Computed effects of sequential mutations in a helical minibinder for the flagellar protein FliT

The target is the flagellar protein FliT from Glaciimonas, a relative of the chaperones that assist flagellar assembly. The binder is a 68-residue minibinder. The structures and binding effects described here come from structure-based prediction, not from measurement.

Target sequence: MEDKSEILHCYEKMLLLTAKMLALANAGEWDAMSSVEAEFRACVEQLKTIVPSDNLSAEQLQYKKQMLQQILADDAQIRHLMMPEMTRLGDLLGYLRQRQNVNHAYGY
Starting binder sequence: MEENEDEESEEEKYAKSKFSILSRLFIQYIKYDALLEYNYVKDQKNNGGATEEEVEEAKKIAEAALAL

Here is the predicted structure of the unmutated complex.
Amino acid sequence: MEDKSEILHCYEKMLLLTAKMLALANAGEWDAMSSVEAEFRACVEQLKTIVPSDNLSAEQLQYKKQMLQQILADDAQIRHLMMPEMTRLGDLLGYLRQRQNVNHAYGY
Amino acid sequence: MEENEDEESEEEKYAKSKFSILSRLFIQYIKYDALLEYNYVKDQKNNGGATEEEVEEAKKIAEAALAL
């Protein structure tokens, strides 16, 4: 293994971060995800500035592809876990607001 | 706090906080997914696994997501 390209290192870090975020999502620890997401975002921003993967060998490109596939799968699973929780919270907020409005009505 | 909302509903305060966090993260993950998918499709085109039309579609999706 002769080169640890900046791109591959970035994807390796992103893979670890998405695995951590997925574990937090499975545990319902949404608050803890914010700092991990900030690290992931920094990696994404770094990727935007890095020379494209044209400099990678065929084996390195296959490695990058495998990591990217796993990152995308983890990301999809994280969003899948978020959606029902967001729906429940949205419904709860709607219910609580409706109850509050009835309590403060002008006497209708 | 003098806000009836806080006193009246610790449950509401908790739900608002979690909903806000999830909403922000969900938008960020939409952006990440679009950007990473574009990179993935570009790599597949170079290796014969995707068409130019698929790359253009992924690029447009990524551009739209960045506007969020």
């Amino acid at each position: 293994m002769e080169d640890k390209s900046e791109i591959l290192h970035c994807y390796e870090k992103m893979l670890l971060l998405t695995a951590k975020m997925l574990a937090l999502a499975n545990a319902g620890e949404w608050d803890a995800m914010s700092s991990v997401e900030a690290e992931f975002r920094a990696c994404v921003e770094q990727l935007k500035t890095i020379v494209p993967s044209d400099n990678l060998s065929a084996e390195q490109l296959q490695y990058k592809k495998q990591m990217l596939q796993q990152i995308l799968a983890d990301d999809a699973q994280i969003r899948h876990l978020m959606m029902p929780e967001m729906t429940r919270l949205g419904d709860l907020l709607g219910y609580l607001r409706q109850r509050q409005n009835v309590n403060h009505a002008y006497g209708y | 706090m003098e806000e009836n909302e806080d006193e009246e509903s610790e449950e509401e305060k908790y739900a608002k906080s979690k909903f806000s966090i999830l909403s922000r993260l969900f938008i960020q993950y939409i952006k990440y997914d679009a950007l990473l998918e574009y990179n993935y499709v570009k790599d597949q085109k170079n290796n014969g696994g995707a068409t130019e039309e698929e790359v253009e579609e992924a690029k447009k999706i990524a551009e739209a997501a960045l506007a969020l």

The modelled site lies on helices of the target and mixes greasy and charged surface. Its nonpolar part includes Met14, Met21, Met33, Leu68, Leu72, Ile78, Met82, Met83, Met86, Leu89 and Leu93. Around these lie the acids Asp31, Glu37, Asp75 and Glu85 and the bases Arg41, Lys64, Lys65, Arg79, Arg88 and Arg97. The binder meets this surface with its first helix. In the starting model, binder Phe19, Leu22, Leu25, Phe26, Tyr29 and Leu36 cover much of the nonpolar surface, while binder Lys18, Arg24, Asp33 and Asp43 form salt bridges with target Asp31, Glu37, Arg79 and Lys64. Each mutant below is compared with the parent sequence, meaning the best binder so far.

1. The first mutant carries glutamate 8 to glutamine, in the loop before the first helix. The glutamate has no steady contact with the target. Predicted affinity is essentially unchanged, and the parent sequence stays as it is. The glutamine only grazes target Arg99 and Gln100, so the exchange probably matters little because the site hardly involves this position.

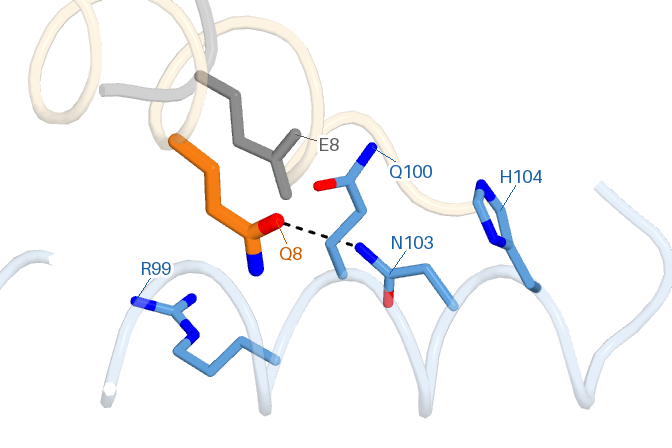
Binder glutamate 8 to glutamine near target Arg99, Gln100, Asn103 and His104, with the old side chain in gray, the new one in orange and the target residues in blue. Dashes in these pictures mark polar contacts in a single prediction; the description keeps to bonds found in a majority of the models.

2. The next mutation is alanine 15 to glutamate, on the first helix. The small alanine rests against target Leu93. The mutant ranks far lower in predicted affinity and is not carried forward. The prediction does not settle on a trustworthy bound arrangement, so there are no new contacts to interpret and the cause stays open.

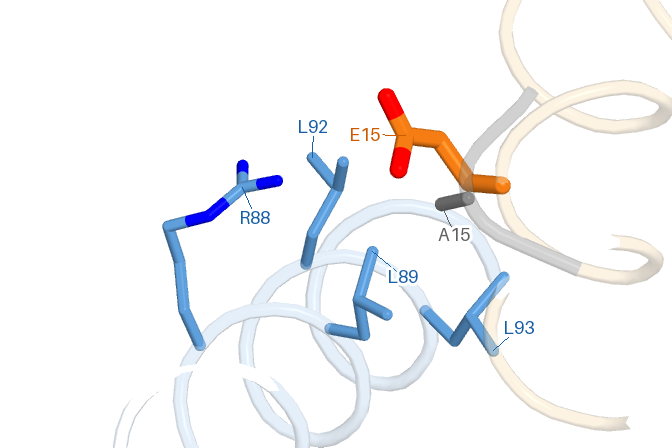
Binder alanine 15 to glutamate, with target Arg88, Leu89, Leu92 and Leu93.

3. Four mutations come together: glutamate 3 to valine, arginine 24 to phenylalanine, leucine 25 to isoleucine and aspartate 33 to glycine. Glu3 lies in the loop without steady contact. On the helix, Arg24 bonds to target Ser34 and Glu37 but sits near target Arg41; Leu25 packs against target Met33, Glu37 and Met82; Asp33 pairs with target Arg79 but lies near target Asp75. The mutant ranks higher in predicted affinity, and all four changes enter the parent sequence. Phe24 lightly touches target Glu37 and Arg41, Ile25 keeps its neighbors, and Gly33 makes only slight contact with target Leu72 and Asp75. Relief of the two like-charge encounters may outweigh the lost salt bridges, though the individual contributions are not separated.

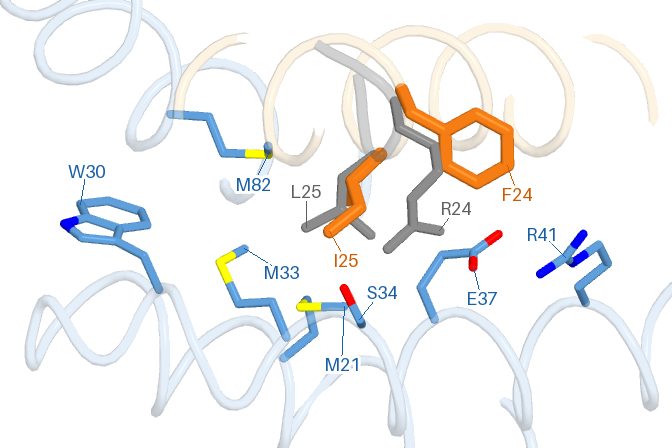
Binder leucine 25 to isoleucine and arginine 24 to phenylalanine, with target Met21, Trp30, Met33, Ser34, Glu37, Arg41 and Met82.

4. Here alanine 62 becomes tyrosine on the second helix, where the alanine has no steady contact with the target. Predicted affinity is higher, and Tyr62 joins the parent sequence. The tyrosine does not reach the target either, so the interface contacts do not explain the gain.

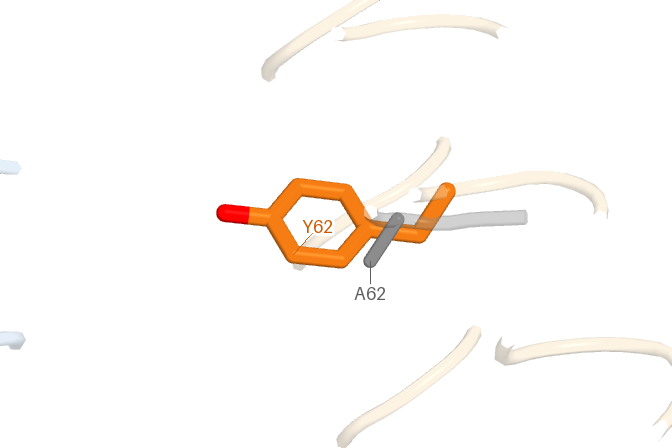
Binder alanine 62 to tyrosine, with no target residue close enough to be drawn.

5. Tyrosine 29 to leucine alters the middle of the first helix. The tyrosine packs against target Met21, Glu37, Asp75 and Arg79. The mutant ranks higher in predicted affinity, and Leu29 is carried forward. Leucine keeps target Asp75 and Arg79, gains Ile78, and gives up Met21 and Glu37. A smaller, wholly nonpolar side chain may suit the surface beside Ile78 better.

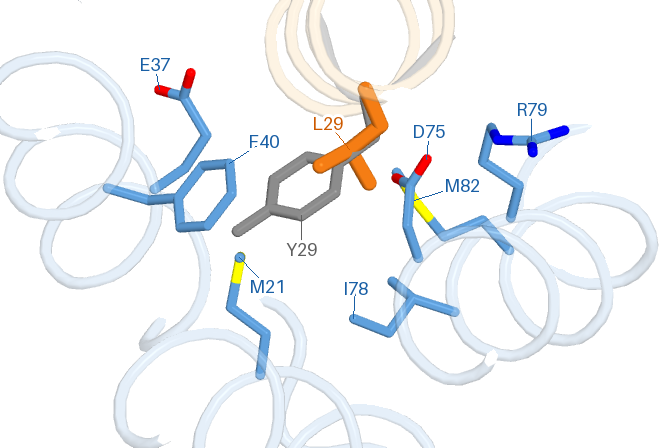
Binder tyrosine 29 to leucine, with target Met21, Glu37, Phe40, Asp75, Ile78, Arg79 and Met82.

6. Glutamate 2 to aspartate shortens an acidic side chain in the opening loop, where the glutamate makes no steady contact. Predicted affinity barely moves, and the parent sequence is kept. The aspartate has no steady contact either; charge is preserved at a position apparently outside the interface.

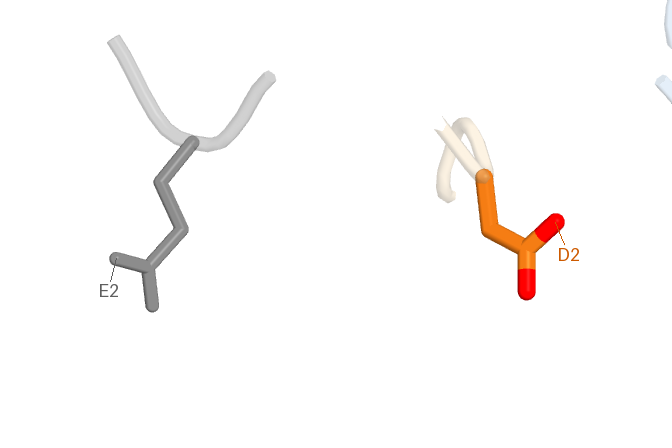
Binder glutamate 2 to aspartate, with the old binder laid onto the new pose and no target residue close enough to be drawn.

7. This mutant combines tyrosine 14 to arginine, leucine 22 to methionine, phenylalanine 26 to threonine and tyrosine 40 to aspartate. Tyr14 hydrogen-bonds to target Asp31. Leu22 packs on target Trp30, Met82 and Met86, Phe26 on target Arg79, Met82, Met83 and Met86, and Tyr40 on target Lys65 and Leu68. The overall prediction is about level with the parent sequence, which is retained. Arg14 has no steady contact, Met22 keeps its neighbors and adds target Glu85, and Thr26 retains only target Arg79. Asp40 gains a salt bridge with target Lys65, which may offset some of the losses.

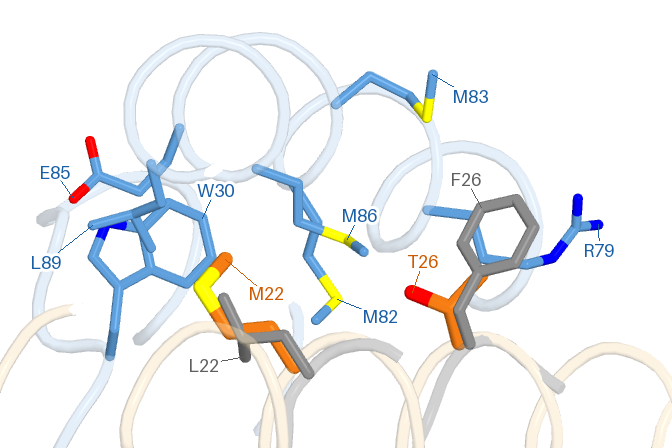
Binder leucine 22 to methionine and phenylalanine 26 to threonine, with target Trp30, Arg79, Met82, Met83, Glu85, Met86 and Leu89.

8. Phenylalanine 19 to glutamate, isoleucine 21 to leucine, phenylalanine 26 to isoleucine and leucine 29 to arginine are made together. Phe19 packs on target Met86, Leu89, Gly90 and Leu93; Ile21 just reaches target Ser34; Phe26 covers target Arg79 and three methionines, 82, 83 and 86; Leu29 lies on target Asp75, Ile78 and Arg79. Predicted affinity is far lower, and none of the changes is kept. Glu19 loses target Met86 and Gly90, Leu21 meets target Trp30, and Ile26 loses target Arg79. Arg29 forms salt bridges with target Glu37 and Asp75, but these do not rescue the mutant. Placing charge at two formerly nonpolar positions is a plausible cost.

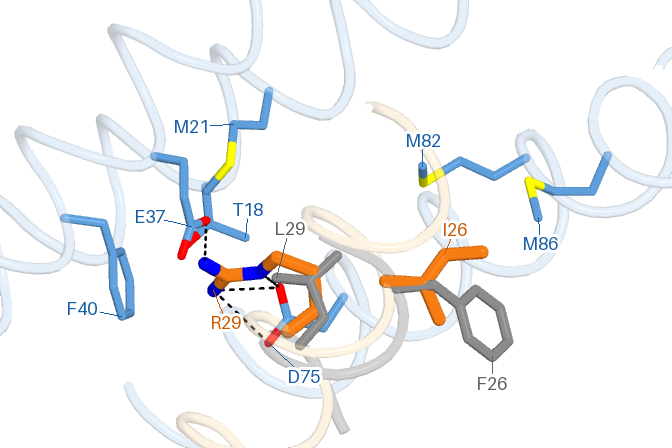
Binder leucine 29 to arginine and phenylalanine 26 to isoleucine, with target Thr18, Met21, Glu37, Phe40, Asp75, Met82 and Met86.

9. Methionine 1 to isoleucine changes the first residue of the loop, which has no steady contact with the target. The mutant ranks level with the parent sequence, and Met1 remains. Isoleucine finds no steady contact either, so one nonpolar residue replaces another away from the site.

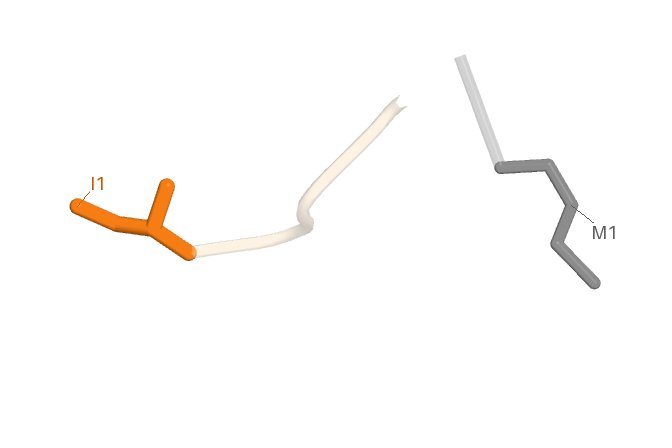
Binder methionine 1 to isoleucine, with the old binder laid onto the new pose and no target residue close enough to be drawn.

10. Glutamate 37 to lysine is paired with tyrosine 40 to leucine, near the end of the first helix. Glu37 of the binder brushes target Leu72, and Tyr40 packs against target Lys65 and Leu68. Together the mutations give higher predicted affinity, and both enter the parent sequence. Lys37 now packs on target Leu72, Leu40 keeps both of its neighbors, and the unchanged binder Asn39 gains a hydrogen bond to target Tyr11. These added contacts may contribute, but the pair cannot be split into separate effects.

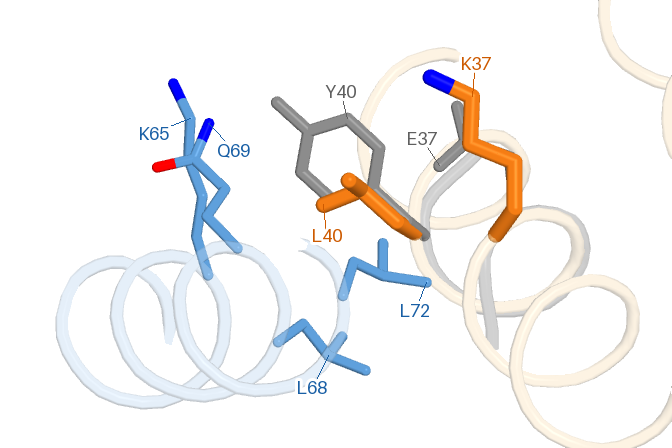
Binder tyrosine 40 to leucine and glutamate 37 to lysine, with target Lys65, Leu68, Gln69 and Leu72.

11. Glutamate 8 to leucine revisits the loop, where the glutamate still has no steady contact. Predicted affinity is much the same, and Glu8 stays. Leucine only skims target Arg99 and Gln100, as glutamine does in the first mutant; a nonpolar side chain seems to find little to bury against here.

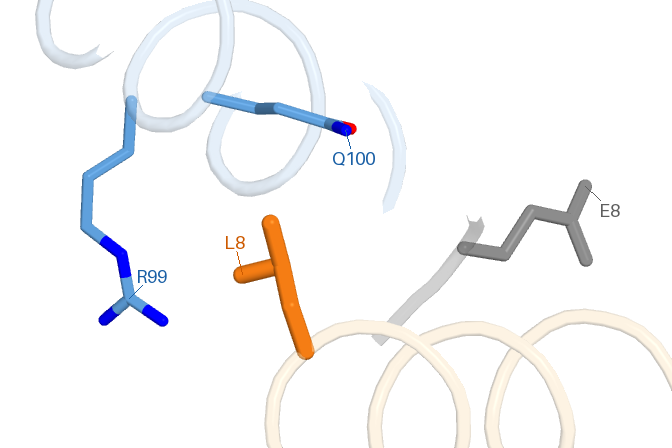
Binder glutamate 8 to leucine near target Arg99 and Gln100, with the old binder laid onto the new pose.

12. Alanine 15 to glutamate returns, now with lysine 18 to arginine. Ala15 packs on target Leu92 and Leu93. Lys18 pairs with target Glu85, packs on target Leu89 and lies near target Arg88. The double mutant ranks about equal to the parent sequence, which does not change. Glu15 keeps both leucines. Arg18 pairs with target Asp31 as well as Glu85, yet loses the packing on Leu89 and remains near Arg88, a mixed exchange consistent with the flat result.

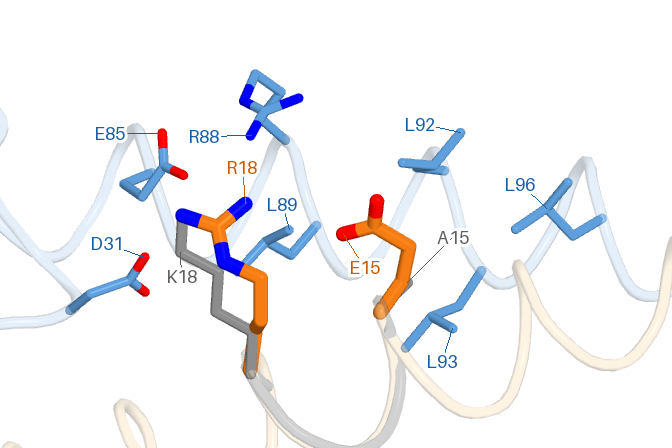
Binder lysine 18 to arginine and alanine 15 to glutamate, with target Asp31, Glu85, Arg88, Leu89, Leu92, Leu93 and Leu96.

13. Phenylalanine 26 to tyrosine is tested alone. The phenylalanine packs on target Arg79, Met82, Met83 and Met86. No clear change in predicted affinity follows, and Phe26 is retained. Tyrosine touches the same four residues, presumably because it keeps the aromatic ring.

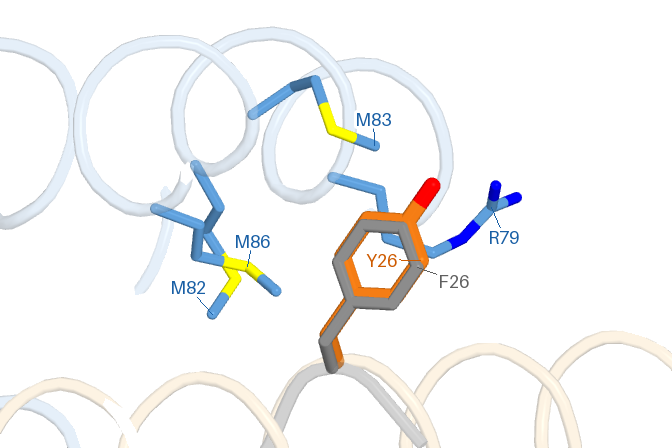
Binder phenylalanine 26 to tyrosine, with target Arg79, Met82, Met83 and Met86.

14. Isoleucine 30 to serine, tyrosine 32 to leucine, leucine 36 to phenylalanine and aspartate 43 to isoleucine are combined. Ile30 skirts target Arg79. Tyr32 hydrogen-bonds to target Glu37 and packs on target Phe40, Arg41 and Val44. Leu36 packs on target Met14, Leu68 and Leu72, and Asp43 pairs with target Lys64. The mutant ranks lower in predicted affinity, so the parent sequence stands. Phe36 reaches more of the target, adding Phe40, Val44 and Ile71, but Leu32 loses the hydrogen bond and Arg41, and Ile43 replaces the salt bridge with packing on target Leu61, Lys64 and Lys65. Lost polar pairing may outweigh the added nonpolar contact.

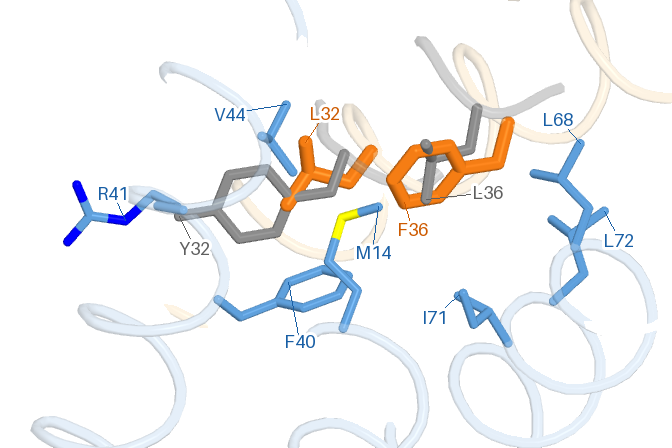
Binder leucine 36 to phenylalanine and tyrosine 32 to leucine, with target Met14, Phe40, Arg41, Val44, Leu68, Ile71 and Leu72.

15. Glutamate 2 to aspartate is repeated in the newer parent sequence, again at a loop position without steady contact. The predicted ranking is again flat, and Glu2 remains. Aspartate gains no steady contact, in keeping with a position that lies outside the site.

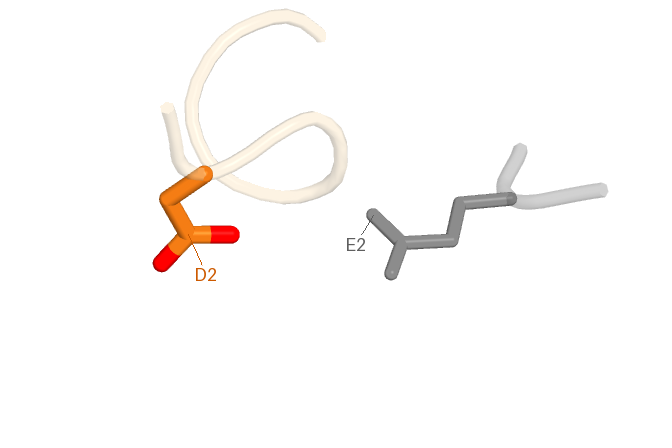
Binder glutamate 2 to aspartate in the newer parent, with the old binder laid onto the new pose and no target residue close enough to be drawn.

16. Alanine 15 to glutamate now accompanies glutamine 44 to glutamate. Ala15 packs on target Leu92 and Leu93, while Gln44 makes slight contact with target Lys65. Predicted affinity stays about where it was, and neither mutation is adopted. Glu15 rests on target Leu89 and Leu92. Glu44 forms a salt bridge with target Lys65, as opposite charges allow, but the added pairing brings no visible net gain.

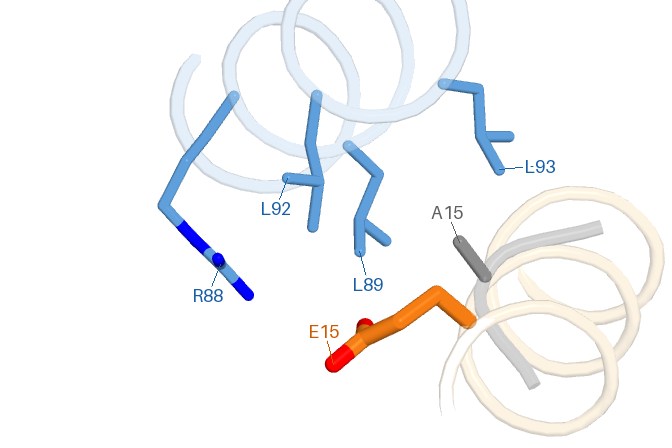
Binder alanine 15 to glutamate, with target Arg88, Leu89, Leu92 and Leu93.

17. Glutamine 28 to glutamate adds a negative charge on the first helix, where the glutamine lightly touches target Glu37 and Arg41. The mutant ranks on a par with the parent sequence, and Gln28 is kept. Glu28 sits near the like charge of target Glu37, which may explain why the new acid offers no advantage.

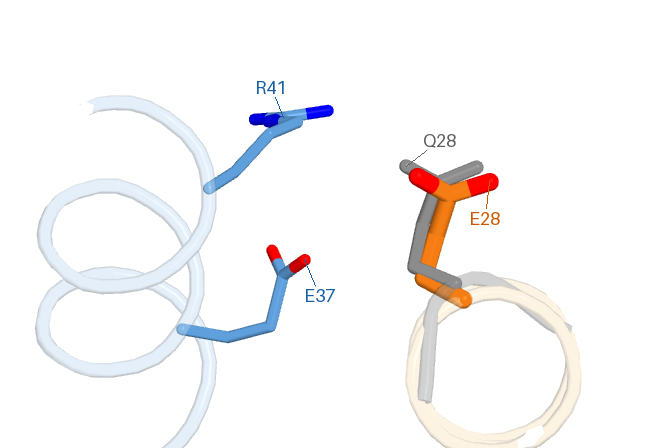
Binder glutamine 28 to glutamate, with target Glu37 and Arg41.

18. Lysine 16 to tyrosine, phenylalanine 19 to leucine, glycine 33 to phenylalanine and leucine 40 to valine form one mutant. Lys16 packs on target Leu93; Phe19 on target Met86, Leu89 and Gly90; Gly33 grazes target Leu72 and Asp75; Leu40 packs on target Lys65 and Leu68. Predicted affinity is far lower, and the parent sequence is unchanged. Tyr16 keeps Leu93 and Phe33 packs on Leu72 and Asp75, but Leu19 loses Gly90 and Val40 loses Lys65. The binder also shifts on the target, and the contacts of binder Lys37 with Leu72 and Asn39 with Tyr11 disappear. The bulk of phenylalanine in place of glycine may help force the shift, though no single mutation can be blamed.

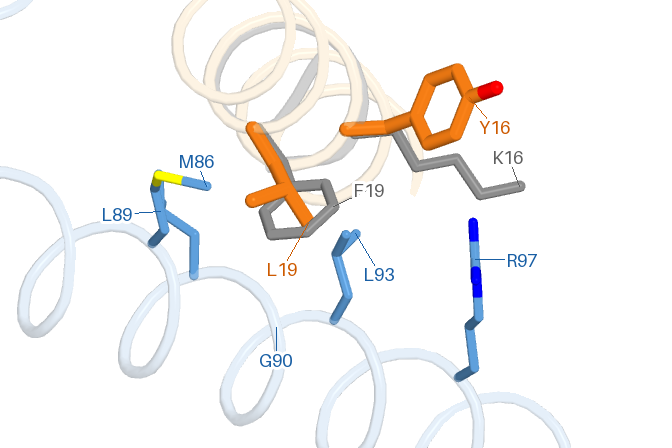
Binder phenylalanine 19 to leucine and lysine 16 to tyrosine, with target Met86, Leu89, Gly90, Leu93 and Arg97.

The best sequence overall is the parent left after the last mutant. It carries valine 3, phenylalanine 24, isoleucine 25, leucine 29, glycine 33, lysine 37, leucine 40 and tyrosine 62, and its predicted affinity is far higher than that of the starting binder.

Final binder sequence: MEVNEDEESEEEKYAKSKFSILSFIFIQLIKYGALLKYNLVKDQKNNGGATEEEVEEAKKIYEAALAL

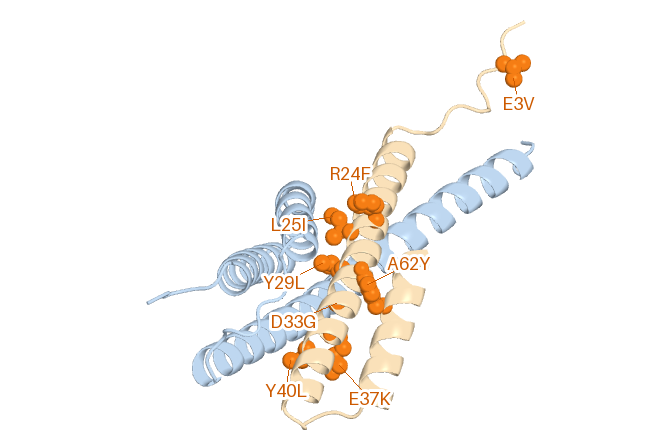
The whole final complex, with the target in pale blue, the binder in pale orange and the side chains that differ from the start as orange spheres.

What this target wants, according to the predictions, is a first helix with a nonpolar face and a few well-placed polar partners. Phe19, Leu22, Ile25, Phe26, Leu29, Leu36 and Leu40 of the binder carry much of the packing on the target's methionines and leucines. Leucine at 29 is the clearest preference, since it is tested alone. Position 26 accepts tyrosine as readily as phenylalanine. Position 19 is best left as phenylalanine, although its glutamate and leucine variants fail only in company with other changes.

Among the polar contacts, the final model keeps binder Lys18 with target Glu85, Tyr32 with Glu37, Asn39 with Tyr11 and Asp43 with Lys64. Keeping Tyr32 and Asp43 seems prudent, but their replacements are tested only together. Extra charge pairs, as at position 44, do not reliably help.

The predictions advise against charge within the nonpolar face and bulk at position 33, both with the caution due to combined mutations. Glutamate at 15 fails in the starting sequence yet is tolerated later alongside other changes, so its effect depends on context. Loop positions 1, 2 and 8 have little influence, while tyrosine 62 helps for reasons the interface does not reveal.